The binder covered a largely helical surface of Mg-protoporphyrin IX chelatase, where a hydrophobic patch lay among charged and polar side chains, with strands along one edge. All structures and outcomes described here were predicted by computer, and none was measured in an experiment.

Target sequence: MSDAITLDQSRPIFPFTAIVGQEEMKLSLILNVIDPKIGGVMIMGDRGTGKSTTVRALVDLLPEIEVVLNDPFNSDPQDPELMSEEVREKLKRNEKIEVTNRKILMVDLPLGATEDRVCGTIDIEKALTEGVKAFEPGLLAKANRGILYVDEVNLLDDHLVDVLLDSAASGWNTVEREGISISHPARFILVGSGNPEEGELRPQLLDRFGMHAQIGTVKDPNLRVKIVEQRASFDEAPLEFRKNYNDSQKELTDKLTEARHNLKKVEIDYDFRIKISQICSELNVDGLRGDIVTNRASKAIAAFENRNEVTPQDIFRVIPLCLRHRLRKDPLESIDSGDKVRDTFKKVFGYQ

Starting minibinder, 87 residues: MGSVKDYLKEEFGTKEDLEKFIEEKFEEAVYNFPKYQYEAIMKSLERLKGYLDLYDENGILDFSNPSRYRAFFYEIIDLKDFMEIFR

Predicted starting complex, target first:
Amino acid sequence: MSDAITLDQSRPIFPFTAIVGQEEMKLSLILNVIDPKIGGVMIMGDRGTGKSTTVRALVDLLPEIEVVLNDPFNSDPQDPELMSEEVREKLKRNEKIEVTNRKILMVDLPLGATEDRVCGTIDIEKALTEGVKAFEPGLLAKANRGILYVDEVNLLDDHLVDVLLDSAASGWNTVEREGISISHPARFILVGSGNPEEGELRPQLLDRFGMHAQIGTVKDPNLRVKIVEQRASFDEAPLEFRKNYNDSQKELTDKLTEARHNLKKVEIDYDFRIKISQICSELNVDGLRGDIVTNRASKAIAAFENRNEVTPQDIFRVIPLCLRHRLRKDPLESIDSGDKVRDTFKKVFGYQ
Amino acid sequence: MGSVKDYLKEEFGTKEDLEKFIEEKFEEAVYNFPKYQYEAIMKSLERLKGYLDLYDENGILDFSNPSRYRAFFYEIIDLKDFMEIFR
Repeated sequence: MSDAITLDQSRPIFPFTAIVGQEEMKLSLILNVIDPKIGGVMIMGDRGTGKSTTVRALVDLLPEIEVVLNDPFNSDPQDPELMSEEVREKLKRNEKIEVTNRKILMVDLPLGATEDRVCGTIDIEKALTEGVKAFEPGLLAKANRGILYVDEVNLLDDHLVDVLLDSAASGWNTVEREGISISHPARFILVGSGNPEEGELRPQLLDRFGMHAQIGTVKDPNLRVKIVEQRASFDEAPLEFRKNYNDSQKELTDKLTEARHNLKKVEIDYDFRIKISQICSELNVDGLRGDIVTNRASKAIAAFENRNEVTPQDIFRVIPLCLRHRLRKDPLESIDSGDKVRDTFKKVFGYQ
Repeated sequence: MGSVKDYLKEEFGTKEDLEKFIEEKFEEAVYNFPKYQYEAIMKSLERLKGYLDLYDENGILDFSNPSRYRAFFYEIIDLKDFMEIFR
């Protein structure tokens, strides 16, 4: 009897600004919101550490978007680069397009998802007779303009991880079958999660994630008590708990919106750009992605702090998240990869 | 329109496309980038030379190995981004 009544009210989301700890994860998510070209976040942490809960809290924080009504691609009615082909064709024909506002989606990749479910499918017989309406959209269409969350990403078939990373990087999903090719927008923030006990992605795949965040144990006893008290308070009266954070939530939402607008104005000093590449060289980071992502993340955090110039402190805060997963591991070395990055930063920038 | 294959067919479809790109980026790197960026660019160009074997006997890009043409694509994109960012 009471279970049916409580189901509608059991969906309140824990506020993002109430989350204690998880500082690397929270920062990485915020920076990817500000600059999606950072290229996503790989999050490592034990089961039950609240990884998916924190991503839902981020979605709850973010403003609504305008979408085409009844469109499975979450098409933007104003931006052709974010429209499905069907919506584009309707606009060319001057047909009426209804719009609405809604929260962005967090799309969970289900356990055992097939490529067809993720990418969508083409009905070959229908394609030969009806053209573009032969496409059956998958999860990447649903994720357009949202977040794709992939729990236990290290357990997925490598081919499927490649497909997800290709779409995340290009912003498109392309499905080919029997010489027929269909593409649609798939612009999403990719969030992968893993458990250290379950192993790691191959280095080449892991490197394609922009940032790498670790969830550590909160050790401060006062913060541990706060976590327990917050959980109890939220469980007892979730809507009233959320009201206590309305102001901080609004402040953070506005801060993110302003940072997105001001990102292009942020400059990074020539000497700091050289030092970023020096750090990557000394750490033997393969390829160019470490340099690129460190630069983007440094600008994003400066924008978040409402500044037009990157400081060395900005770089220090982001560089472990940008580089730790790109280091070659020495099996005889016991130093944490994040600490190795921090130590090299201090050497290069002349601190300590 | 946004596929990895479509991009490569259009921009790097022939062996000459890749060879000209490498030469152009080498010249740009020599004149515009200091030690650490220059070294990173040179390593990237060396990796790009390794992808010349993706072209068939007629100099046309072959897509039979998805792992390799994806790596080729990301090397190109990362190099272009790097040189724009750090110029």

The binder's fourth helix supplied most of the interface. Its Leu79, Phe82 and Ile85 covered the patch formed by target Leu288 and Ile292, while its Arg70 and Asp78 made salt bridges with target Asp166 and Arg289. From the third helix, binder Tyr36 and Gln37 met the region around target Ser277. This design served as the current lead at the outset, and each trial was built on and compared with the lead of the moment.

Trial 1 combined Gln37→Glu with Ile85→Glu, and predicted affinity fell steeply. Binder Glu37 traded hydrogen bonds to target Ser277 and the Arg273 backbone for a salt bridge with Arg273. Binder Glu85 left target Ile292, hydrogen-bonded to Asn295 and paired with Arg296 and Lys299. Charged groups must shed water to pair, so the new bridges may not have repaid what was lost.

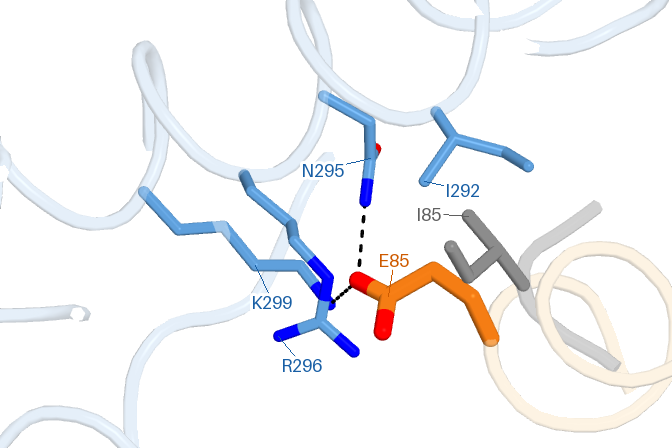
Ile85→Glu, with the old side chain in gray, the new one in orange and target Ile292, Asn295, Arg296 and Lys299 in blue. These views use one predicted model apiece and draw its polar contacts as dashes; the text follows the consensus of the predictions, so the two can differ.

Trial 2, Gln37→Ala with Phe82→Ile, came out far behind in the prediction. Binder Gln37 had hydrogen-bonded to the target, and Phe82 had rested against target Leu288, Asp291 and Ile292. Alanine lacks the amide and isoleucine the broad ring, but the variant could not be placed reliably, so its contacts remained unknown.

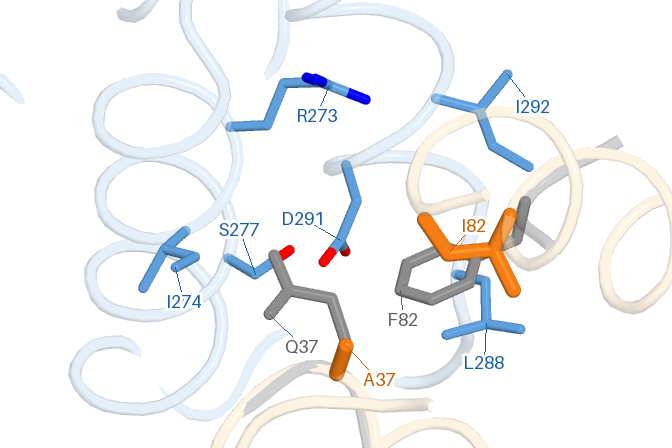
Phe82→Ile and Gln37→Ala, with target Arg273, Ser277, Leu288 and Ile292.

In trial 3, Ser3→Gly and Phe86→Asn left predicted affinity about level. Gly3, in the binder's opening loop, only grazed target Thr174, where serine had rested. On the fourth helix, Asn86 gave up the ring's packing against target Arg273, Asp291 and Asn295. Binder Tyr74 gained hydrogen bonds to the target backbone at Leu165 and Asp166, perhaps offsetting those losses.

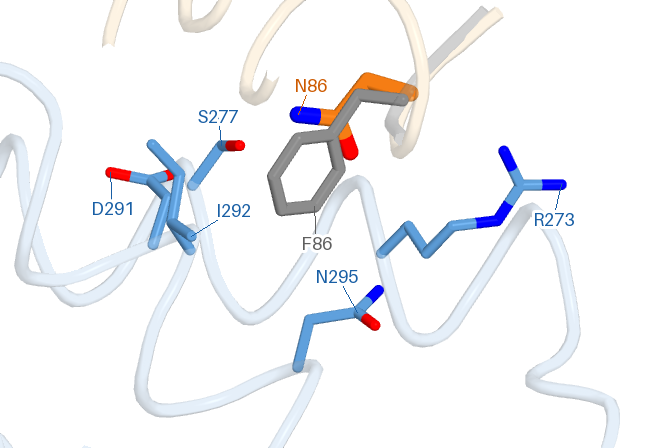
Phe86→Asn beside target Arg273, Asp291 and Asn295.

Gly2→Lys and Lys5→Ala, in trial 4, made no appreciable difference to the prediction. Binder position 2 only brushed the target near Ser170 before and after, and position 5, on the first helix, held no lasting contact in either form. Both seemed peripheral.

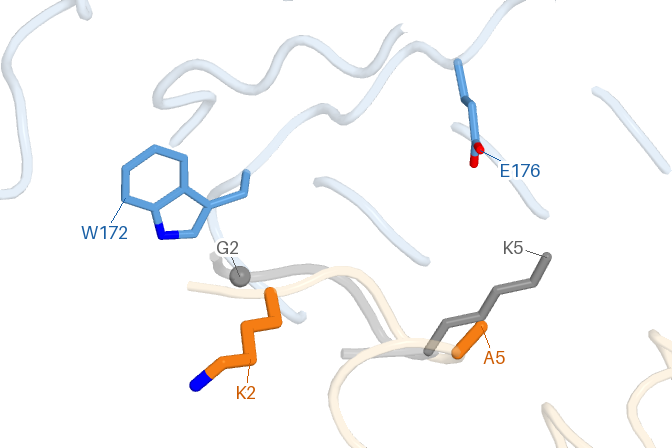
Gly2→Lys and Lys5→Ala, with target Trp172 and Glu176.

Trial 5 paired Tyr36→Leu with Asp81→Gln and finished far behind in the prediction. Binder Leu36 still met target Gln278 but no longer Ser277, while Gln81, on the binder's fourth helix, leaned on target Ile292 and hydrogen-bonded to Arg296. The whole binder shifted, losing contacts at its Ser3, Pro34 and Gln37. The tyrosine ring may have helped to seat the third helix.

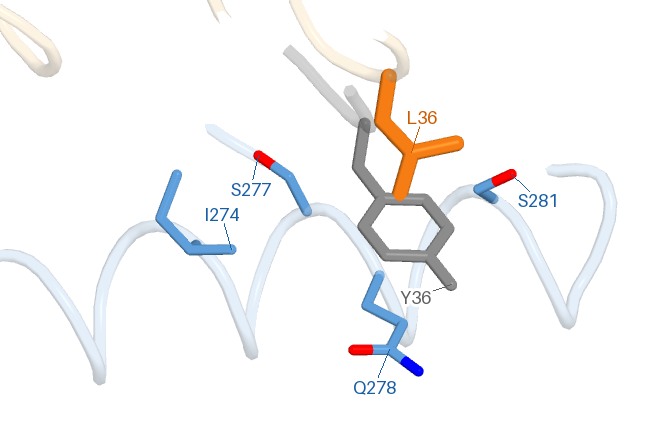
Tyr36→Leu among target Ile274, Ser277, Gln278 and Ser281.

With Ser3→Gly and Phe26→Tyr in trial 6, predicted affinity rose. Binder Gly3 only skimmed the target, and position 26, on the second helix, made no stable contact either way. However, the backbone of binder Met1 gained a hydrogen bond to target Trp172, and binder Ile85 reached target Arg296. Glycine may have freed the loop, although it had brought no net gain in trial 3, so neither change could take sole credit. Both were carried forward in the current lead.

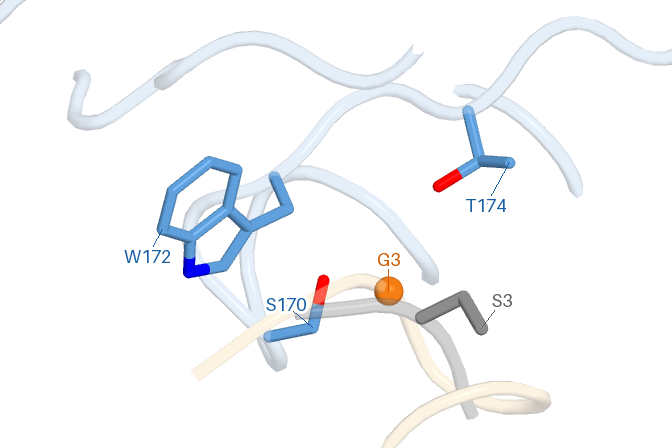
Ser3→Gly near target Ser170, Trp172 and Thr174.

Trial 7 introduced Gly3→Tyr and Ala40→Ile, and predicted affinity fell. Glancing contacts became closer ones, with binder Tyr3 against target Ser170 and Trp172, and Ile40, on the binder's third helix, against target Leu288. Yet the binder lost the Met1 hydrogen bond and a salt bridge the lead had from Lys5 to target Glu176. Its Asp6 and Arg70 also approached like charges, target Glu176 and Arg208. The added bulk probably disturbed polar pairings.

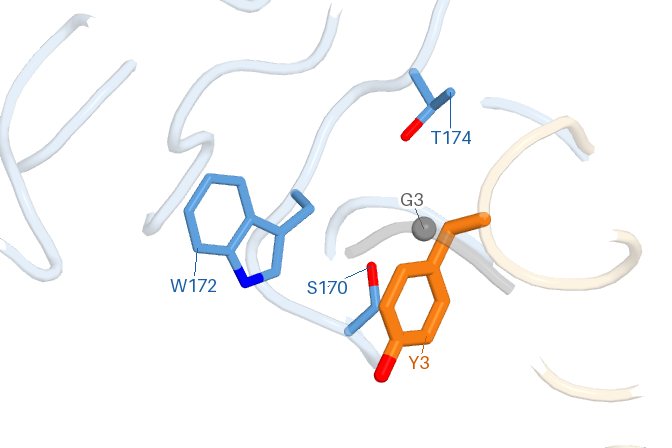
Gly3→Tyr near target Ser170, Trp172 and Thr174.

Trial 8, Met1→Val with Asp6→Val, roughly tied with the current lead in the prediction. Binder Val1 lay against target Val163 in place of the hydrogen bond to Trp172, and position 6 stayed marginal. Contacts from binder Lys5, Ile85 and Arg87 were lost, so gains and losses may have cancelled.

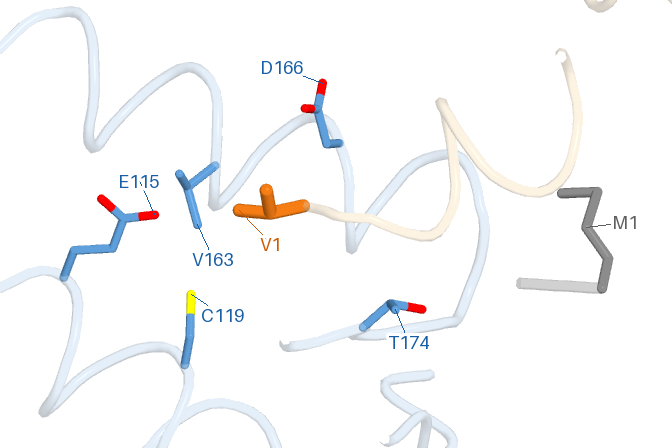
Met1→Val, with the old binder overlaid on the new pose, near target Cys119, Val163 and Asp166.

Under trial 9's Gly2→Trp and Arg47→Thr, predicted affinity held about steady. Binder Trp2 settled against target Trp172 and Ser183, while Thr47, on the binder's third helix, lost the arginine's faint touch on target Gly287. Extra packing from a presumably mobile loop may have been worth little.

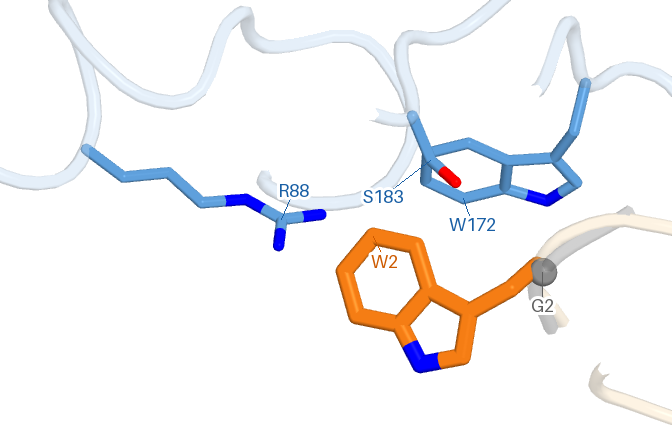
Gly2→Trp beside target Arg88, Trp172 and Ser183.

Trial 10 brought Tyr36→Lys and Phe86→Asp, and predicted affinity dropped sharply. Binder Lys36 met target Ile274 instead of Ser277, Gln278 and Ser281, and its neighbour Gln37 lost its hydrogen bonds. Binder Asp86 formed a salt bridge with target Lys299 but sat close to the negative Glu267 and no longer covered Asp291 or Asn295. Since removing the ring at 86 had been tolerated in trial 3, the missing tyrosine and the charge repulsion were the likelier causes.

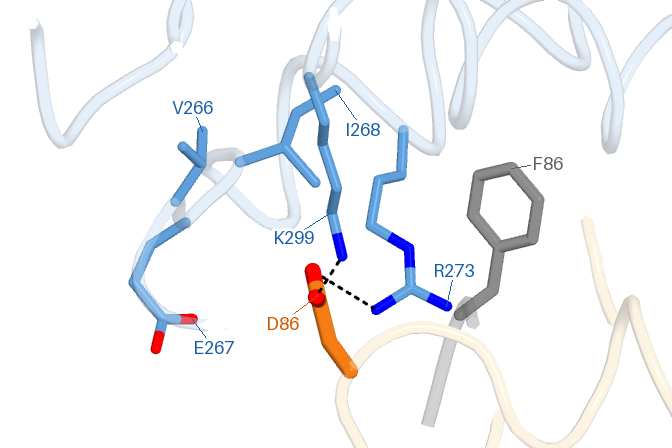
Phe86→Asp, with the old binder overlaid on the new pose, near target Glu267, Arg273 and Lys299.

Ile85→Trp and Arg87→Glu put trial 11 behind in the prediction. Binder Trp85 kept target Asn295 and Arg296 but reached Lys299 at the expense of Ile292. At the binder's tip, Glu87 lost a backbone hydrogen bond to target Arg273, and the hydrogen bonds of binder Met1 and Gln37 disappeared too. Like glutamate before it, tryptophan at 85 had left the hydrophobic patch, which suggested that a compact aliphatic side chain fitted better.

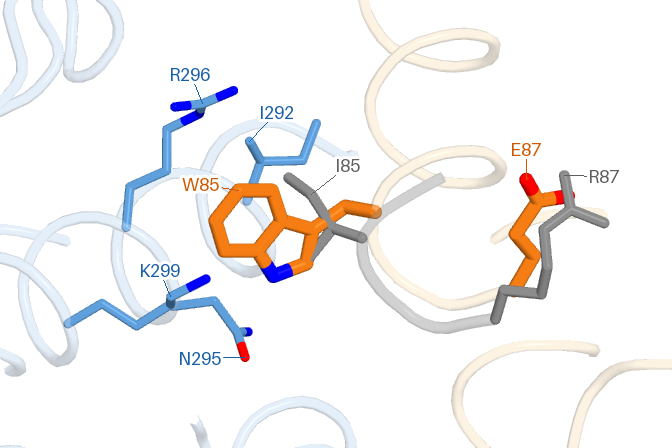
Ile85→Trp and Arg87→Glu, with target Ile292, Asn295, Arg296 and Lys299.

Trial 12, Tyr31→Lys with Phe86→Asn, came out ahead in the prediction. Position 31, on the binder's second helix, had no persistent contact before or after, and Asn86 merely brushed target Arg273, where phenylalanine had packed against Arg273, Asp291 and Asn295. Binder Gln37 gained contact with target Ile274, but both it and binder Met1 lost their hydrogen bonds. These contacts did not explain the gain, and Phe86→Asn had been part of a neutral pair in trial 3, so the credit could not be assigned. Both changes passed into the current lead.

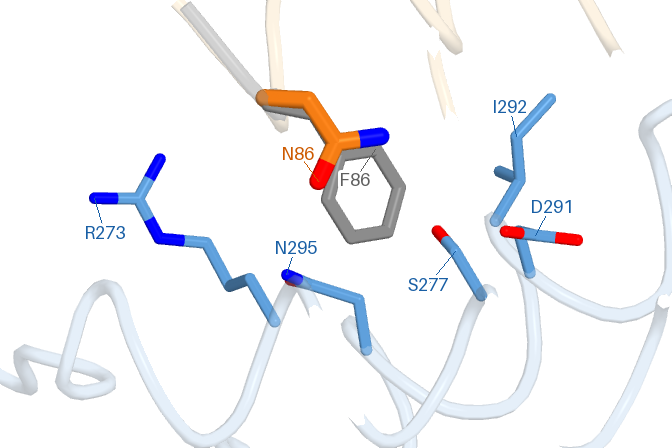
Phe86→Asn among target Arg273, Ser277, Asp291 and Asn295.

In trial 13, Pro34→Trp and Asp81→Phe lowered predicted affinity. In the loop before the binder's third helix, proline had rested on target Ile274, whereas tryptophan only grazed Tyr270. Binder Phe81 kept the aspartate's contact with target Ile292 but could not keep its salt bridge to Arg296. Each larger side chain thus gave up an interaction, and either loss could have mattered.

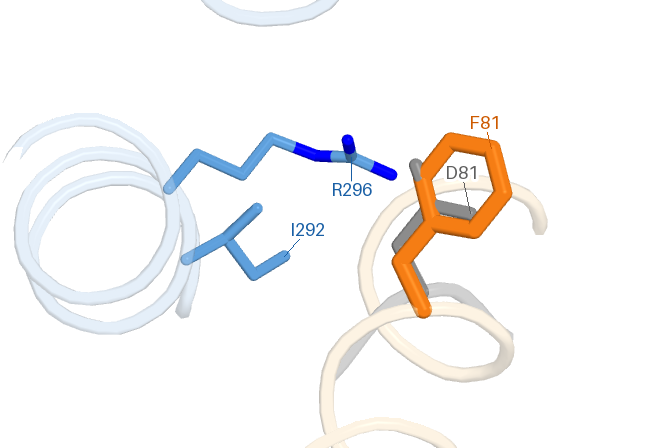
Asp81→Phe beside target Ile292 and Arg296.

Trial 14 joined Arg47→Asn to Phe82→Met and trailed the current lead in the prediction. Binder position 47 lost only its light touch on target Gly287, as it had without evident cost in trial 9. Binder Met82 still met target Leu288, Asp291 and Ile292, and binder Asp6 and Arg70 even gained polar contacts. The contacts alone did not account for the decline, though a flexible methionine may have filled the site less well than a rigid ring.

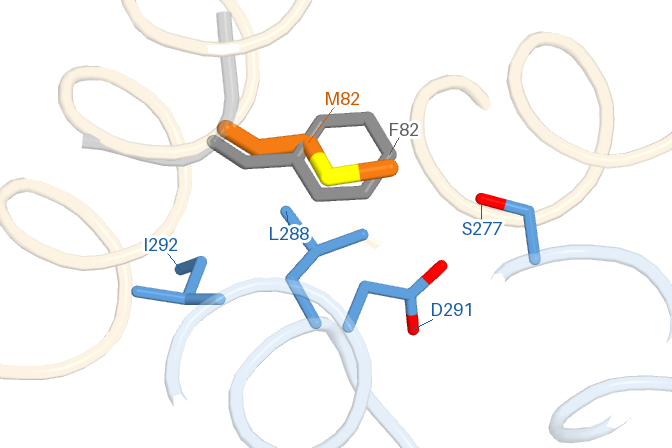
Phe82→Met with target Ser277, Leu288, Asp291 and Ile292.

After Gly2→Ser and Phe82→Asn in trial 15, predicted affinity fell a long way. Binder Ser2 stayed on the fringe, at a position that had already accepted lysine and tryptophan. Binder Asn82 touched target Leu288 and Ile292 and hydrogen-bonded to the Leu288 backbone, but no longer reached Asp291. The binder also lost the Asp81 salt bridge and the contact of Gln37 with target Ile274. A small polar amide was probably a poor cover for the hydrophobic patch.

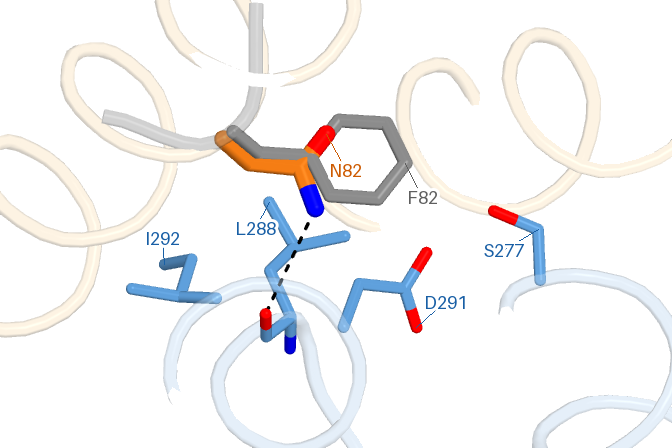
Phe82→Asn with target Ser277, Leu288, Asp291 and Ile292.

Trial 16, Ser44→Asn with Phe82→Met, landed far behind in the prediction. Asn44, on the binder's third helix, lay against target Leu288 as serine had, and binder Met82 kept the ring's partners. Elsewhere, binder Gln37, Asp78 and Asp81 lost their contacts with target Ile274, Ile292 and Arg296, respectively. The fall was larger than with the same methionine in trial 14, hinting that the bigger side chain at 44 crowded the interface.

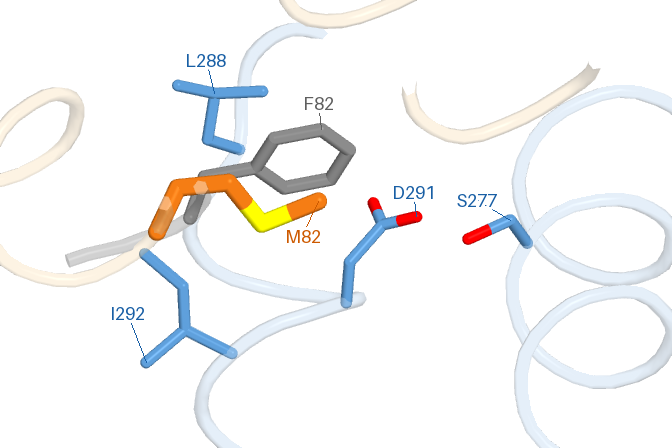
Phe82→Met beside target Leu288, Asp291 and Ile292.

Tyr36→His and Phe73→Glu, in trial 17, sent predicted affinity down. Binder His36 retained the tyrosine's contacts with target Ser277, Gln278 and Ser281 and added a hydrogen bond to Ser281. On the binder's fourth helix, Glu73 lost a glancing contact with target Ala169. Binder Gln37 moved from target Ile274 back to Ser277, and the salt bridge of binder Asp81 broke. That break, or the new charge at 73, may have been responsible, but histidine was never tested alone.

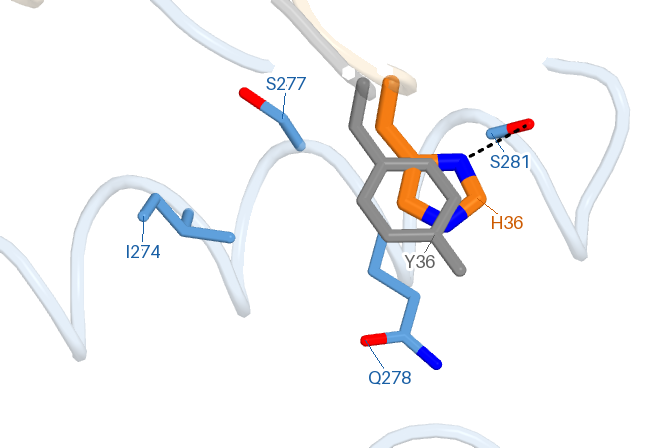
Tyr36→His among target Ile274, Ser277, Gln278 and Ser281.

The best design overall was that of trial 12. It carried Ser3→Gly, Phe26→Tyr, Tyr31→Lys and Phe86→Asn, came out far ahead of the starting design in the prediction, and had a confidently modelled interface.

Final minibinder: MGGVKDYLKEEFGTKEDLEKFIEEKYEEAVKNFPKYQYEAIMKSLERLKGYLDLYDENGILDFSNPSRYRAFFYEIIDLKDFMEINR

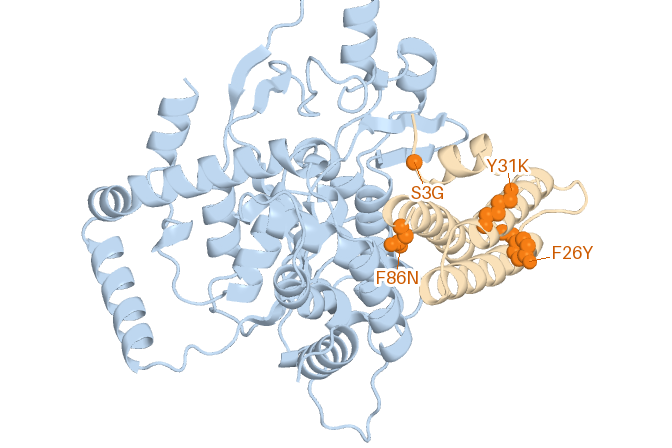
The whole final complex, with the target in pale blue, the binder in pale orange and the side chains that differ from the start as orange spheres.

Against this target, the predictions favored a binder that covered Leu288 and Ile292 with well-fitted hydrophobic side chains: phenylalanine at binder position 82, isoleucine at 85 and the unvaried leucine at 79, with a small serine alongside at 44. Every variant that replaced Phe82 or Ile85 fell behind, though each also carried a second change. The same held for binder Pro34, Tyr36 and Gln37, which suggested a preference for proline, an aromatic ring and a neutral amide along the target helix from Ile274 to Ser281. Around this core, the best design paired binder Lys5, Arg70, Asp78 and Asp81 with target Glu176, Asp166, Arg289 and Arg296, respectively, while binder Tyr74 hydrogen-bonded to target Asp166 and Arg208.

The predictions also favored binder Gly3 with Tyr26, and Lys31 with Asn86, although these residues made little or no contact, and they tolerated varied side chains at positions 1, 2 and 47. They went against variants with charges at 36, 37 or 85, a polar or flexible side chain at 82, an acid near target Glu267, or added bulk at 3, 34, 40, 44, 81 or 85. A new salt bridge or hydrogen bond was no assurance of higher predicted affinity when it came at the cost of existing packing.